Side-chain choices in an antibody against a cupredoxin-like protein

A site made of strands and loops poses two chemical problems at once: its nonpolar side chains need close-fitting cover, while any polar groups buried beside them need new partners in place of water. Here the site belongs to an EfeO-type cupredoxin-like domain-containing protein from Mucilaginibacter, and the binder is an antibody Fv.

Target sequence: MYKYIILFMIASVLLGCKKHNQQTGCPSQACTLNFASLYVNFVDKDGQMAFGKDVKVVNLRTKQTVIAKGNPGPPSTTVGPHLYTIATDNNKNEFSTEGDDVELTVTNIQTGATQTALFKISGGCNCHIAKVSGPATIVLN

Starting design: VH: QVQLVQSGAEVKKPGASVKVSCKAFGYIFEDFRIHWVRQAPGQGLEWVGWILPDTGLTRYAQKFQGRVTMTRDTSISTAYMELSRLRSDDTAVYYCARVNPFLYNALDSWGQGTMVTVSS VL: DIQMTQSPSSVSASVGDRVTIACQASQYISTFLNWYQQRPGKAPQLLIYAATNLHSGVPSRFSGSGSGTDFTLTINSLQPEDFATYYCQQNPSLPWTFGGGTKLEIK

Predicted structure:
């Protein structure tokens, strides 16, 4: 048992020119144990609760759809479609440390109008996912 | 700890203007809408309007349209309400309050209130 | 505008009593009805949101019920700190409107 552990450690050192970027590429820092989530809410032009459907979130760097992973915040289905979870700390490694451009597309349930909003979201080596820029509230058309 | 701290009491003459401030602590100011609600002495609560701090978009109750202006300064996390052409029936305590979308847009935190007295 | 009618306008009760306060909307508002408590000389505080949900830190002796146009706030086993004025408020429609208030006084 220990000889395979020792041999693996020696092999890891000999393979050290192929550094494990996700484990060794990030600076050491103290982080809180908080679970971060990023939300956006929908209102009409009077500021009253508005409902979105067909919400699609795309990371424009990776070309991948962003789907919030894990727990806990108010689920959009129990609060209604006026509050949408964009991403959480369980998505953190899907975003760059400096921040990625993210496009959210939503359709107003009542009017059928479709619109987009732009966010910059950081993750990577940071302690938590964060909204670098982008709206907290989208006024649906 | 979420807190809204308002400016001090004001005494004004009819025809003057008043500007009340509301400074936010303990949360991201731009993320939550601010409402203004007033209460005349011995009376109930009356909605004045709201502001979106991230964009500056506003809506006012019809009775205040043309006399009220709501603004904000995001660099100091502060909302403002200015009421012009004051009348004696504008005498009230003016509250700012935060809307929480997670609580179905309920007003989950209120400032301590600012008494505005309009008298000749 | 949606008018909110509260009853009674005042109630006198003793510590330990059960009190119910009614609120009626002039139009259908689903469950989008909030309750606030205002102690004398203080700002209102959120008590119940969306008709039935207790805000964080609100004692379990408070409960809300109703939907559509008819809503009730119930306080079981009144405590000295519960003597205050209670307001209902609708928020699906501008202008946001409050009930006239119910003043709960100690007997």
């Amino acid at each position: 048992m220990y000889k395979y552990i020792i041999l693996f450690m020696i092999a890891s050192v000999l393979l050290g020119c192929k550094k494990h970027n996700q484990q060794t590429g990030c600076p050491s820092q103290a982080c809180t144990l908080n679970f971060a989530s990023l939300y956006v809410n929908f209102v009409d032009k009077d500021g009253q609760m508005a409902f979105g459907k067909d919400v699609k979130v795309v990371n424009l760097r990776t070309k991948q759809t962003v789907i919030a992973k894990g727990n806990p915040g108010p689920p959009s289905t129990t609060v209604g479609p006026h509050l949408y979870t964009i991403a959480t700390d369980n998505n953190k490694n899907e975003f760059s440390t400096e921040g990625d451009d993210v496009e959210l597309t939503v359709t107003n349930i009542q009017t059928g109008a479709t619109q987009t909003a732009l966010f910059k979201i950081s993750g990577g080596c940071n302690c938590h996912i964060a909204k670098v820029s982008g709206p907290a509230t989208i006024v649906l058309n | 700890q979420v807190q809204l701290v308002q400016s001090g009491a004001e005494v004004k003459k009819p025809g003057a203007s008043v500007k009340v401030s509301c400074k936010a602590f303990g949360y991201i100011f731009e993320d939550f809408r601010i409402h203004w609600v007033r209460q005349a002495p011995g009376q109930g609560l009356e909605w004045v309007g709201w502001i979106l701090p991230d964009t500056g978009l506003t809506r006012y109750a019809q009775k205040f349209q043309g006399r009220v202006t709501m603004t904000r300064d995001t660099s100091i996390s502060t909302a403002y309400m200015e009421l012009s052409r004051l009348r004696s029936d504008d005498t009230a305590v003016y509250y700012c309050a935060r809307v929480n979308p997670f609580l179905y847009n309920a007003l989950d935190s209120w400032g301590q209130g600012t008494m505005v007295t309009v008298s000749s | 505008d949606i008018q909110m009618t509260q009853s009674p306008s005042s109630v006198s009760a003793s510590v330990g009593d059960r009190v119910t306060i009614a609120c009626q909307a002039s139009q259908y508002i689903s469950t989008f009805l909030n309750w606030y408590q205002q102690r004398p000389g203080k700002a209102p505080q959120l008590l119940i949101y969306a008709a039935t949900n207790l805000h964080s830190g609100v004692p379990s002796r408070f409960s809300g019920s109703g939907s559509g146009t008819d809503f009730t706030l119930t306080i079981n086993s009144l405590q000295p700190e519960d003597f205050a004025t209670y307001y209902c408020q609708q928020n699906p429609s501008l202008p946001w409107t409050f009930g006239g208030g119910t003043k709960l006084e100690i007997k």

Numbering runs sequentially along each chain, and antibody residues are marked heavy or light. All structures and effects on binding are inferred by computation, not observed. Each mutant is built from, and compared with, the working design, meaning the best so far.

For light Trp96→Ser, in CDR-L3, the predicted change in binding is a decrease. A large indole gives way to a small hydroxyl group, but neither this mutant nor the starting design can be placed reliably on the target, so contacts cannot explain the result.

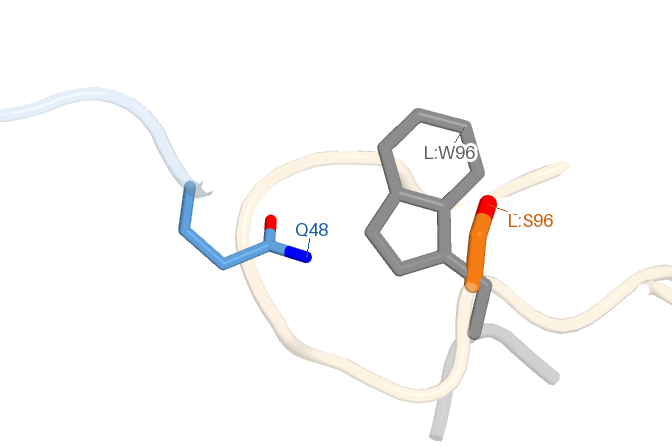
Light Trp96→Ser near target Gln48, with the old side chain gray, the new one orange and target residues blue. In every panel, a dashed line is a polar contact in that particular model; the discussion ignores those that don't recur across predictions.

Following heavy Leu57→Phe in CDR-H2, heavy Phe102→Val in CDR-H3 and light Trp96→Pro, predicted binding is reduced. The geometry remains uncertain, and the three effects cannot be separated.

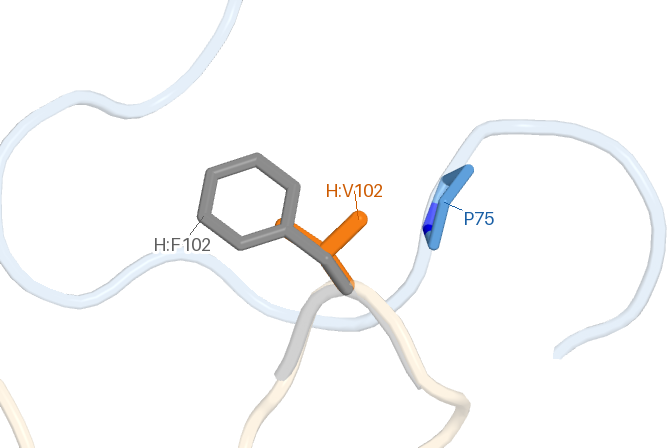
Heavy Phe102→Val near target Pro75, with the old binder overlaid on the new pose.

Carrying heavy Tyr104→Pro, in CDR-H3, the modelled complex appears less stable than that of the working design. Proline removes an aromatic ring and restricts the backbone, although no dependable structure shows whether either matters.

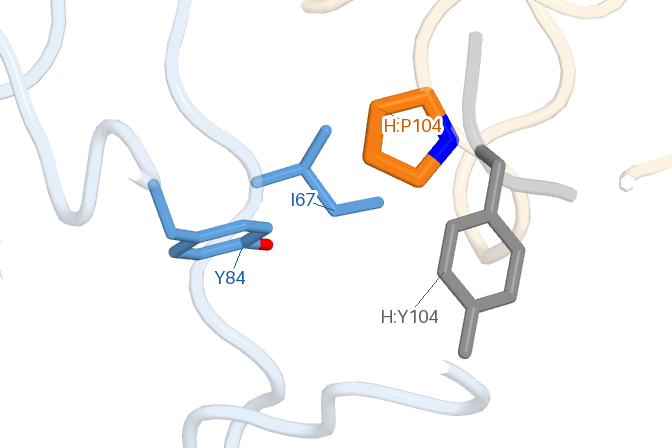
Heavy Tyr104→Pro near target Ile67 and Tyr84, with the old binder overlaid on the new pose.

For heavy Leu52→Met, in CDR-H2, the prediction is a large increase in binding. The antibody now takes a well-defined position, with methionine resting against target strand residues Thr137 and Val139. Its flexible, unbranched chain probably fits these branched side chains better than leucine does. This mutant becomes the working design.

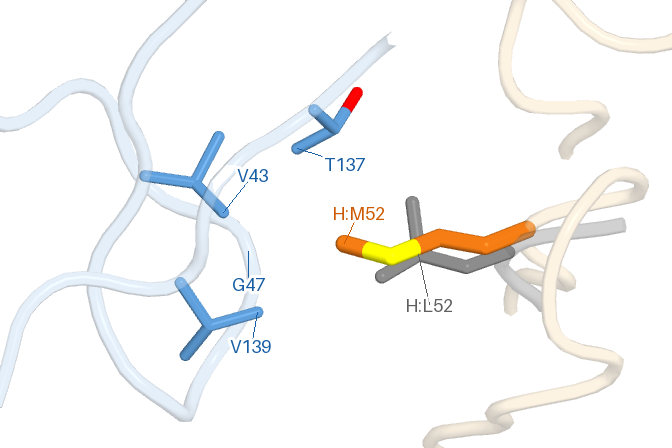
Heavy Leu52→Met with target Val43, Gly47, Thr137 and Val139.

Following heavy Arg33→Phe, in CDR-H1, computed binding is greatly reduced. Arginine lies against target Gly47 and hydrogen-bonds to its backbone. Phenylalanine cannot donate that bond, which may be why the mutant has no clear placement.

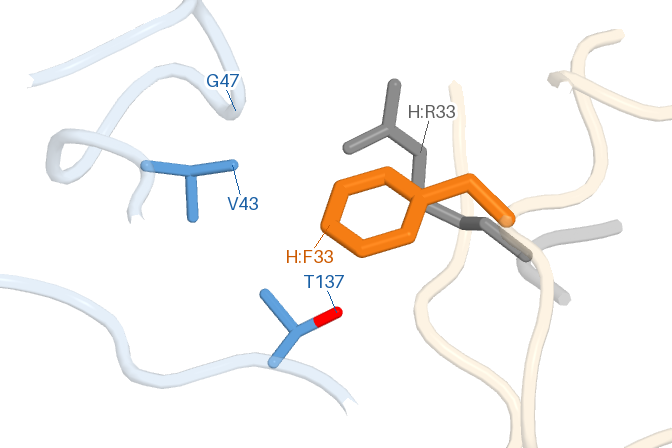
Heavy Arg33→Phe with target Val43, Gly47 and Thr137.

With heavy Tyr104→Asp, the modelled complex appears far less stable. Tyrosine covers target Met49 and His82, whereas the mutant cannot be positioned reliably. A short carboxylate, costly to remove from water, is probably poor cover for these side chains.

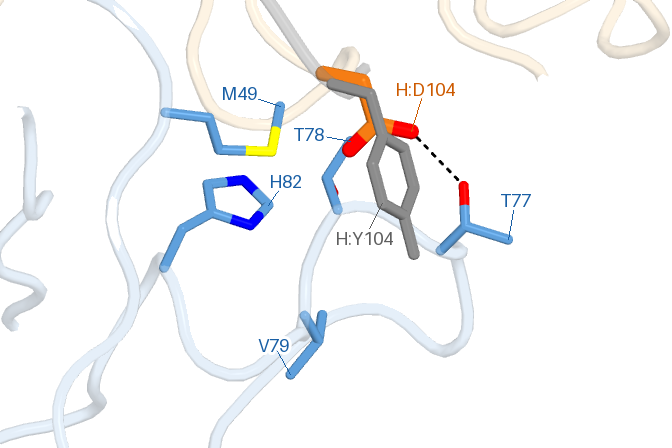
Heavy Tyr104→Asp with target Met49, Thr78, Val79 and His82.

For heavy Arg59→Tyr, light Phe32→Met and light Leu94→Asp together, predicted binding falls sharply. In the working design, heavy Arg59 of CDR-H2 hydrogen-bonds to the backbone of target Lys45 and forms a salt bridge with target Asp46. Light Phe32 of CDR-L1 touches target Met49, and light Leu94 of CDR-L3 lies along target Asp46 and Gln48. The mutant, whose geometry is uncertain, removes a positive charge and adds a negative one near the same aspartate. Repulsion is plausible, but no substitution is tested alone.

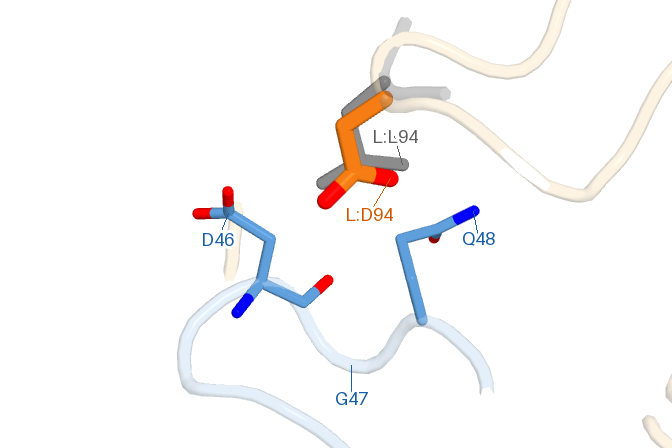
Light Leu94→Asp, overlaid on the earlier pose, with target Asp46, Gly47 and Gln48.

Following heavy Arg33→Phe, heavy Asp54→Glu and heavy Leu57→Arg, predicted binding is enhanced. Heavy Phe33 gives up arginine's hydrogen bond but meets target Val43, Gly47 and Thr137. In CDR-H2, heavy Asp54 only grazes target Pro135, Ala136 and Thr137, whereas the longer glutamate rests on that proline and bonds to the alanine's backbone. Heavy Leu57 scarcely reaches target Val139, whereas arginine lies along target Lys45 and bonds to its backbone.

Since heavy Arg33→Phe alone is strongly unfavorable, its effect appears to depend on its companions. Perhaps their new backbone bonds compensate for the one lost. All three substitutions enter the working design.

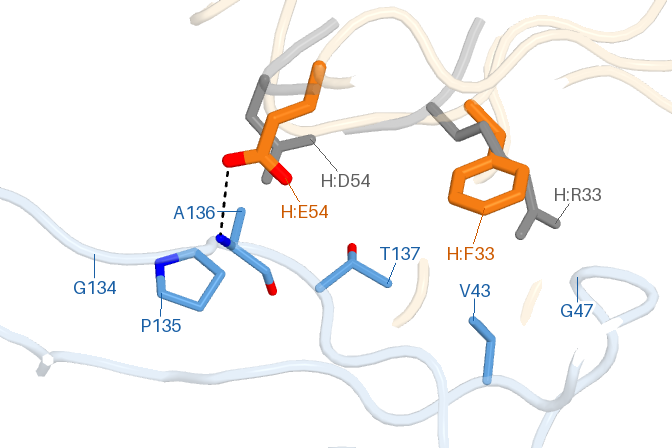
Heavy Arg33→Phe and Asp54→Glu with target Val43, Gly47, Pro135, Ala136 and Thr137.

Carrying light Leu94→Pro, the computed complex appears far less stable. Leucine's contact with target Asp46 and Gln48 gives way to an uncertain arrangement. Proline has less reach and may also distort CDR-L3.

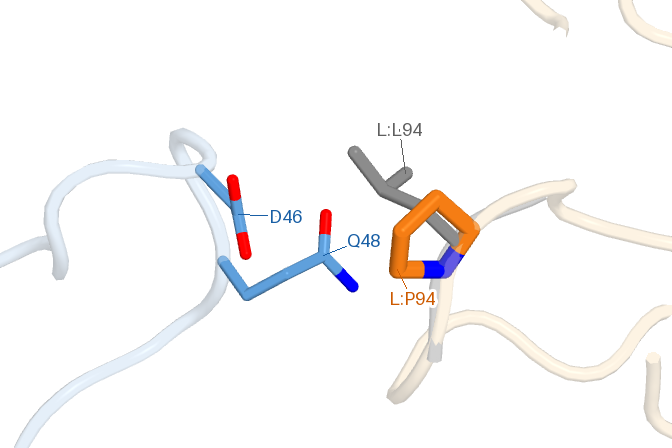
Light Leu94→Pro, overlaid on the earlier pose, with target Asp46 and Gln48.

For heavy Tyr104→Met, predicted binding is about the same. Methionine covers target Met49 and His82 as tyrosine does, and heavy Arg59 gains close contact with target Asp46. Taken with the proline and aspartate results, this suggests that the position needs a long, largely nonpolar side chain, though not necessarily a ring. The working design keeps tyrosine.

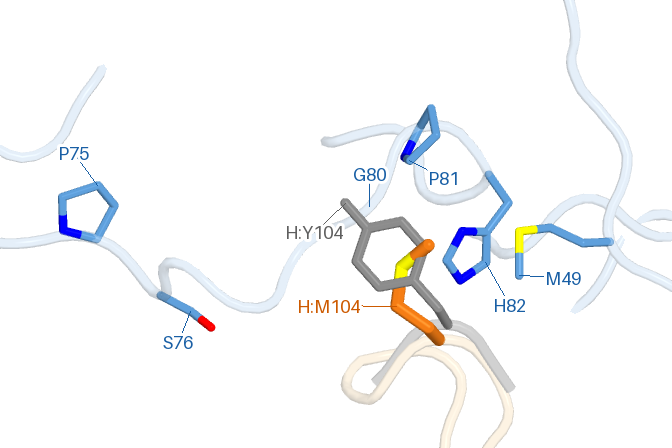
Heavy Tyr104→Met with target Met49, Pro81 and His82.

Following heavy Glu54→Tyr, computed binding is enhanced. Tyrosine gives up the hydrogen bond to the backbone of target Ala136, but extends contact from target Pro135 to Gly134. A glycine and a proline offer a shallow surface that suits an aromatic ring, and this fit seems to outweigh the lost bond. The substitution is carried forward.

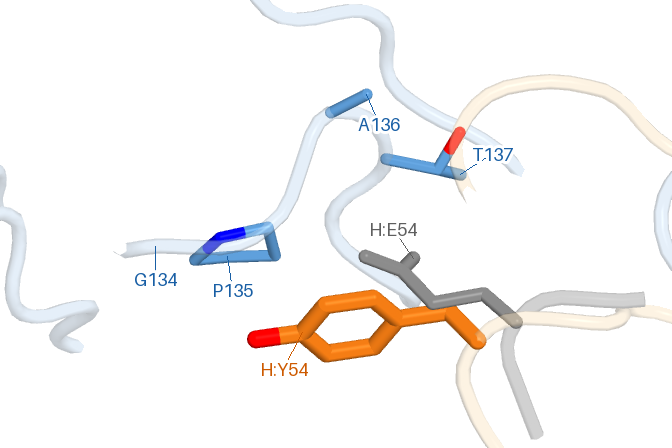
Heavy Glu54→Tyr with target Gly134, Pro135, Ala136 and Thr137.

With heavy Trp50→Leu, heavy Phe102→Thr and light Asn91→Tyr, the modelled complex appears far less stable. Heavy Trp50 of CDR-H2 covers target Asp46 and Gly47 and hydrogen-bonds to the aspartate's backbone. Heavy Phe102 sits on target Tyr39 and Leu83, and the backbone of light Asn91, in CDR-L3, bonds to target Gln48. The mutant has no reliable placement. Losing two aromatic contacts could account for this, but so could crowding by the new tyrosine.

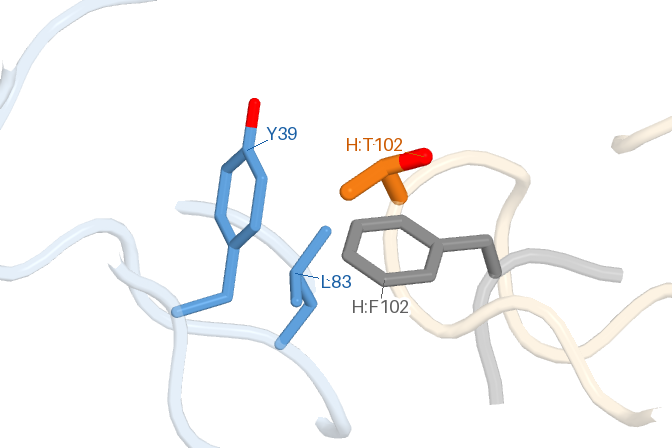
Heavy Phe102→Thr with target Tyr39 and Leu83.

For heavy Tyr54→Thr, the prediction is a large decrease in binding. Where tyrosine covers target Gly134 and Pro135, threonine makes no lasting contact, and the antibody shifts. Heavy Tyr104 gains contact with target Pro81, but heavy Asp31 loses its salt bridge to target Lys131, and heavy Phe33 leaves target Gly47. Reach seems to matter at heavy position 54, since the short aspartate and threonine both engage poorly.

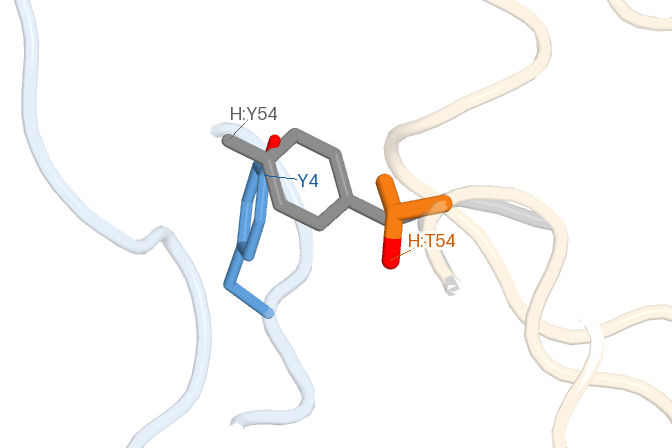
Heavy Tyr54→Thr near target Tyr4, with the old binder overlaid on the new pose.

Following heavy Phe33→Thr, heavy Trp50→Asp and heavy Pro101→Asn, predicted binding is greatly reduced. In the working design both aromatic residues lie against target Gly47, while heavy Pro101 of CDR-H3 touches target Asn41 and bonds through its backbone to target His82. The mutant's position is unresolved. Lost cover, a new negative charge near target Asp46 and a looser CDR-H3 may each contribute.

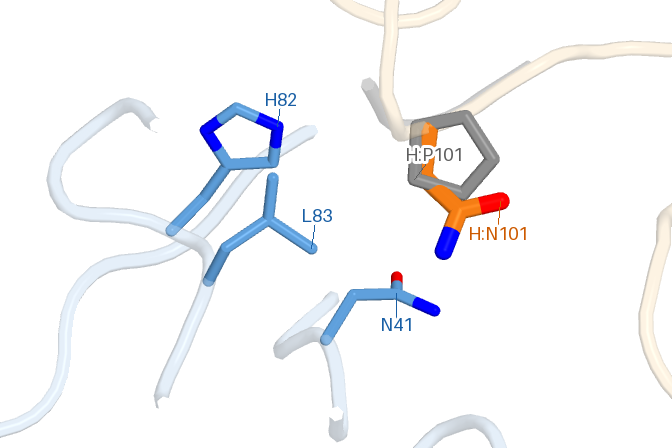
Heavy Pro101→Asn, overlaid on the earlier pose, with target Asn41, His82 and Leu83.

Carrying heavy Met52→Tyr, light Asn91→Thr and light Leu94→Ser, the computed complex appears far less stable. Heavy Tyr52 still touches target Thr137 and adds bonds to the backbone of target Ala136 and Thr137, but misses target Val139. Light Thr91 loses the bond to target Gln48, light Ser94 retains leucine's two partners, and heavy Phe33 parts from target Gly47. The added hydrogen bonds apparently do not repay these losses, though no single substitution can be blamed.

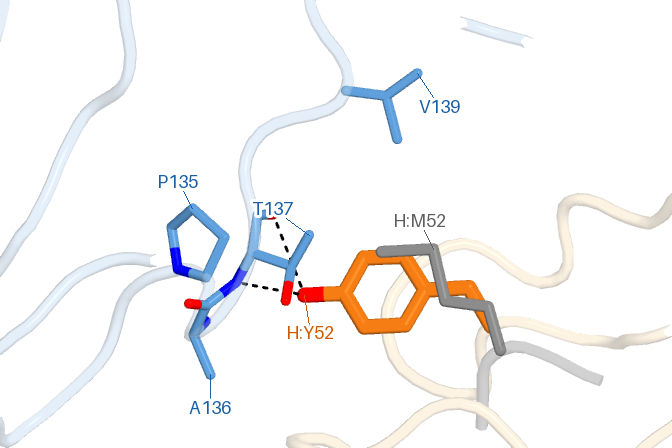
Heavy Met52→Tyr with target Pro135, Ala136, Thr137 and Val139.

For heavy Phe33→Leu, heavy Arg59→Pro and heavy Phe102→His, expected binding drops steeply. The original residues engage three patches of the target: Gly47 and Thr137, Lys45 and Asp46, and Tyr39 and Leu83, respectively. No dependable structure emerges for the mutant. Proline cannot replace the salt bridge, and leucine and histidine probably offer poorer nonpolar cover than phenylalanine.

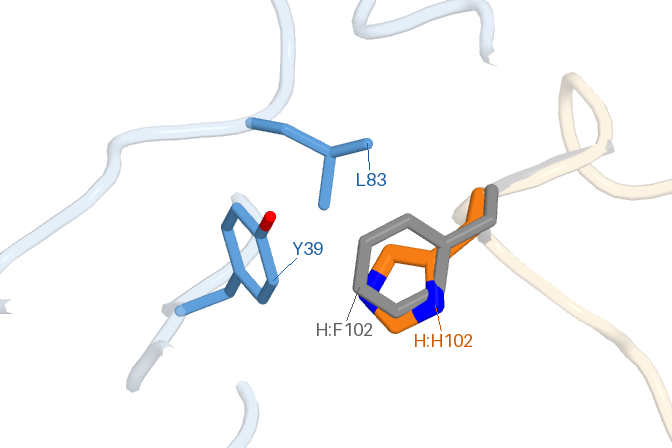
Heavy Phe102→His, overlaid on the earlier pose, with target Tyr39 and Leu83.

Following light Asn91→Asp, predicted binding is greatly reduced, and the placement becomes uncertain. Asparagine bonds to target Gln48 through its backbone, which aspartate shares, so this contact does not explain the result. The new charge may instead disturb CDR-L3 or its surroundings.

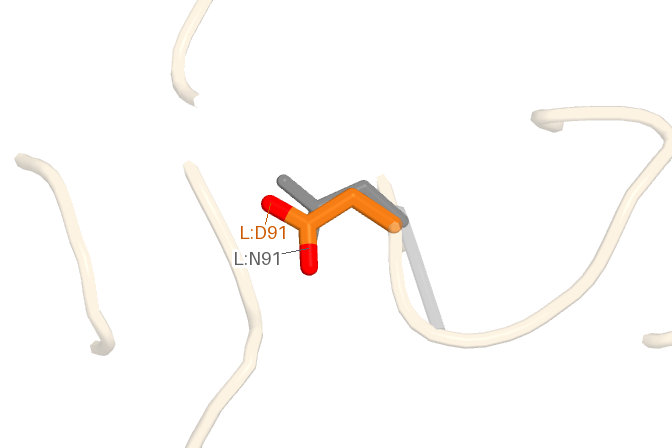
Light Asn91→Asp, with no target residue close enough to be drawn.

The best design overall carries heavy Arg33→Phe, Leu52→Met, Asp54→Tyr and Leu57→Arg, with the light chain unchanged. It is predicted to bind far better than the starting design, through a confidently modelled interface.

Final design: VH: QVQLVQSGAEVKKPGASVKVSCKAFGYIFEDFFIHWVRQAPGQGLEWVGWIMPYTGRTRYAQKFQGRVTMTRDTSISTAYMELSRLRSDDTAVYYCARVNPFLYNALDSWGQGTMVTVSS VL: DIQMTQSPSSVSASVGDRVTIACQASQYISTFLNWYQQRPGKAPQLLIYAATNLHSGVPSRFSGSGSGTDFTLTINSLQPEDFATYYCQQNPSLPWTFGGGTKLEIK

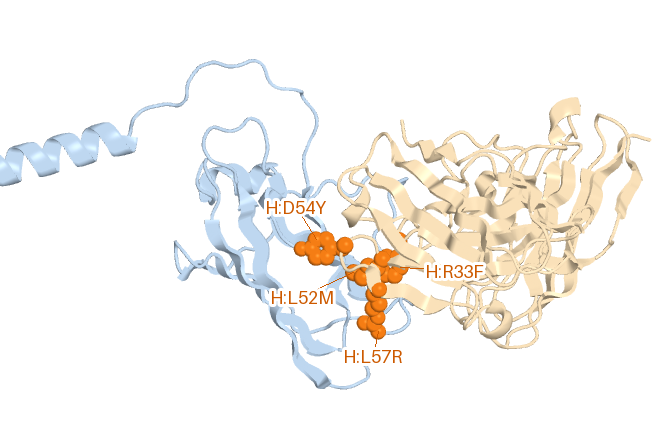
The final complex, with the target pale blue, the binder pale orange and side chains that differ from the start as orange spheres.

The predictions favor a binder that surrounds the target loop from Lys45 to Gln48 with hydrogen-bond partners. Arginines at heavy positions 57 and 59 and tryptophan at heavy 50 engage its backbone, and heavy Arg59 also pairs with target Asp46. Light Trp96 and the backbones of light Asn91 and Pro92 hold target Gln48, with light Leu94 alongside. Elsewhere, heavy Asp31 pairs with target Lys131.

Around these polar contacts, the predictions favor fitted nonpolar cover: flexible methionine at heavy 52, an aromatic ring at heavy 54, and tyrosine or methionine at heavy 104. Heavy Pro101, heavy Phe102 and light Phe32 add further cover, although their individual worth is untested, and heavy Phe33 is supported only alongside the substitutions at heavy 54 and 57. They disfavor a short side chain at heavy 54, proline at light 94 or heavy 104, aspartate at light 91 or heavy 104, and combinations that strip aromatic cover or positive charge from around target Asp46.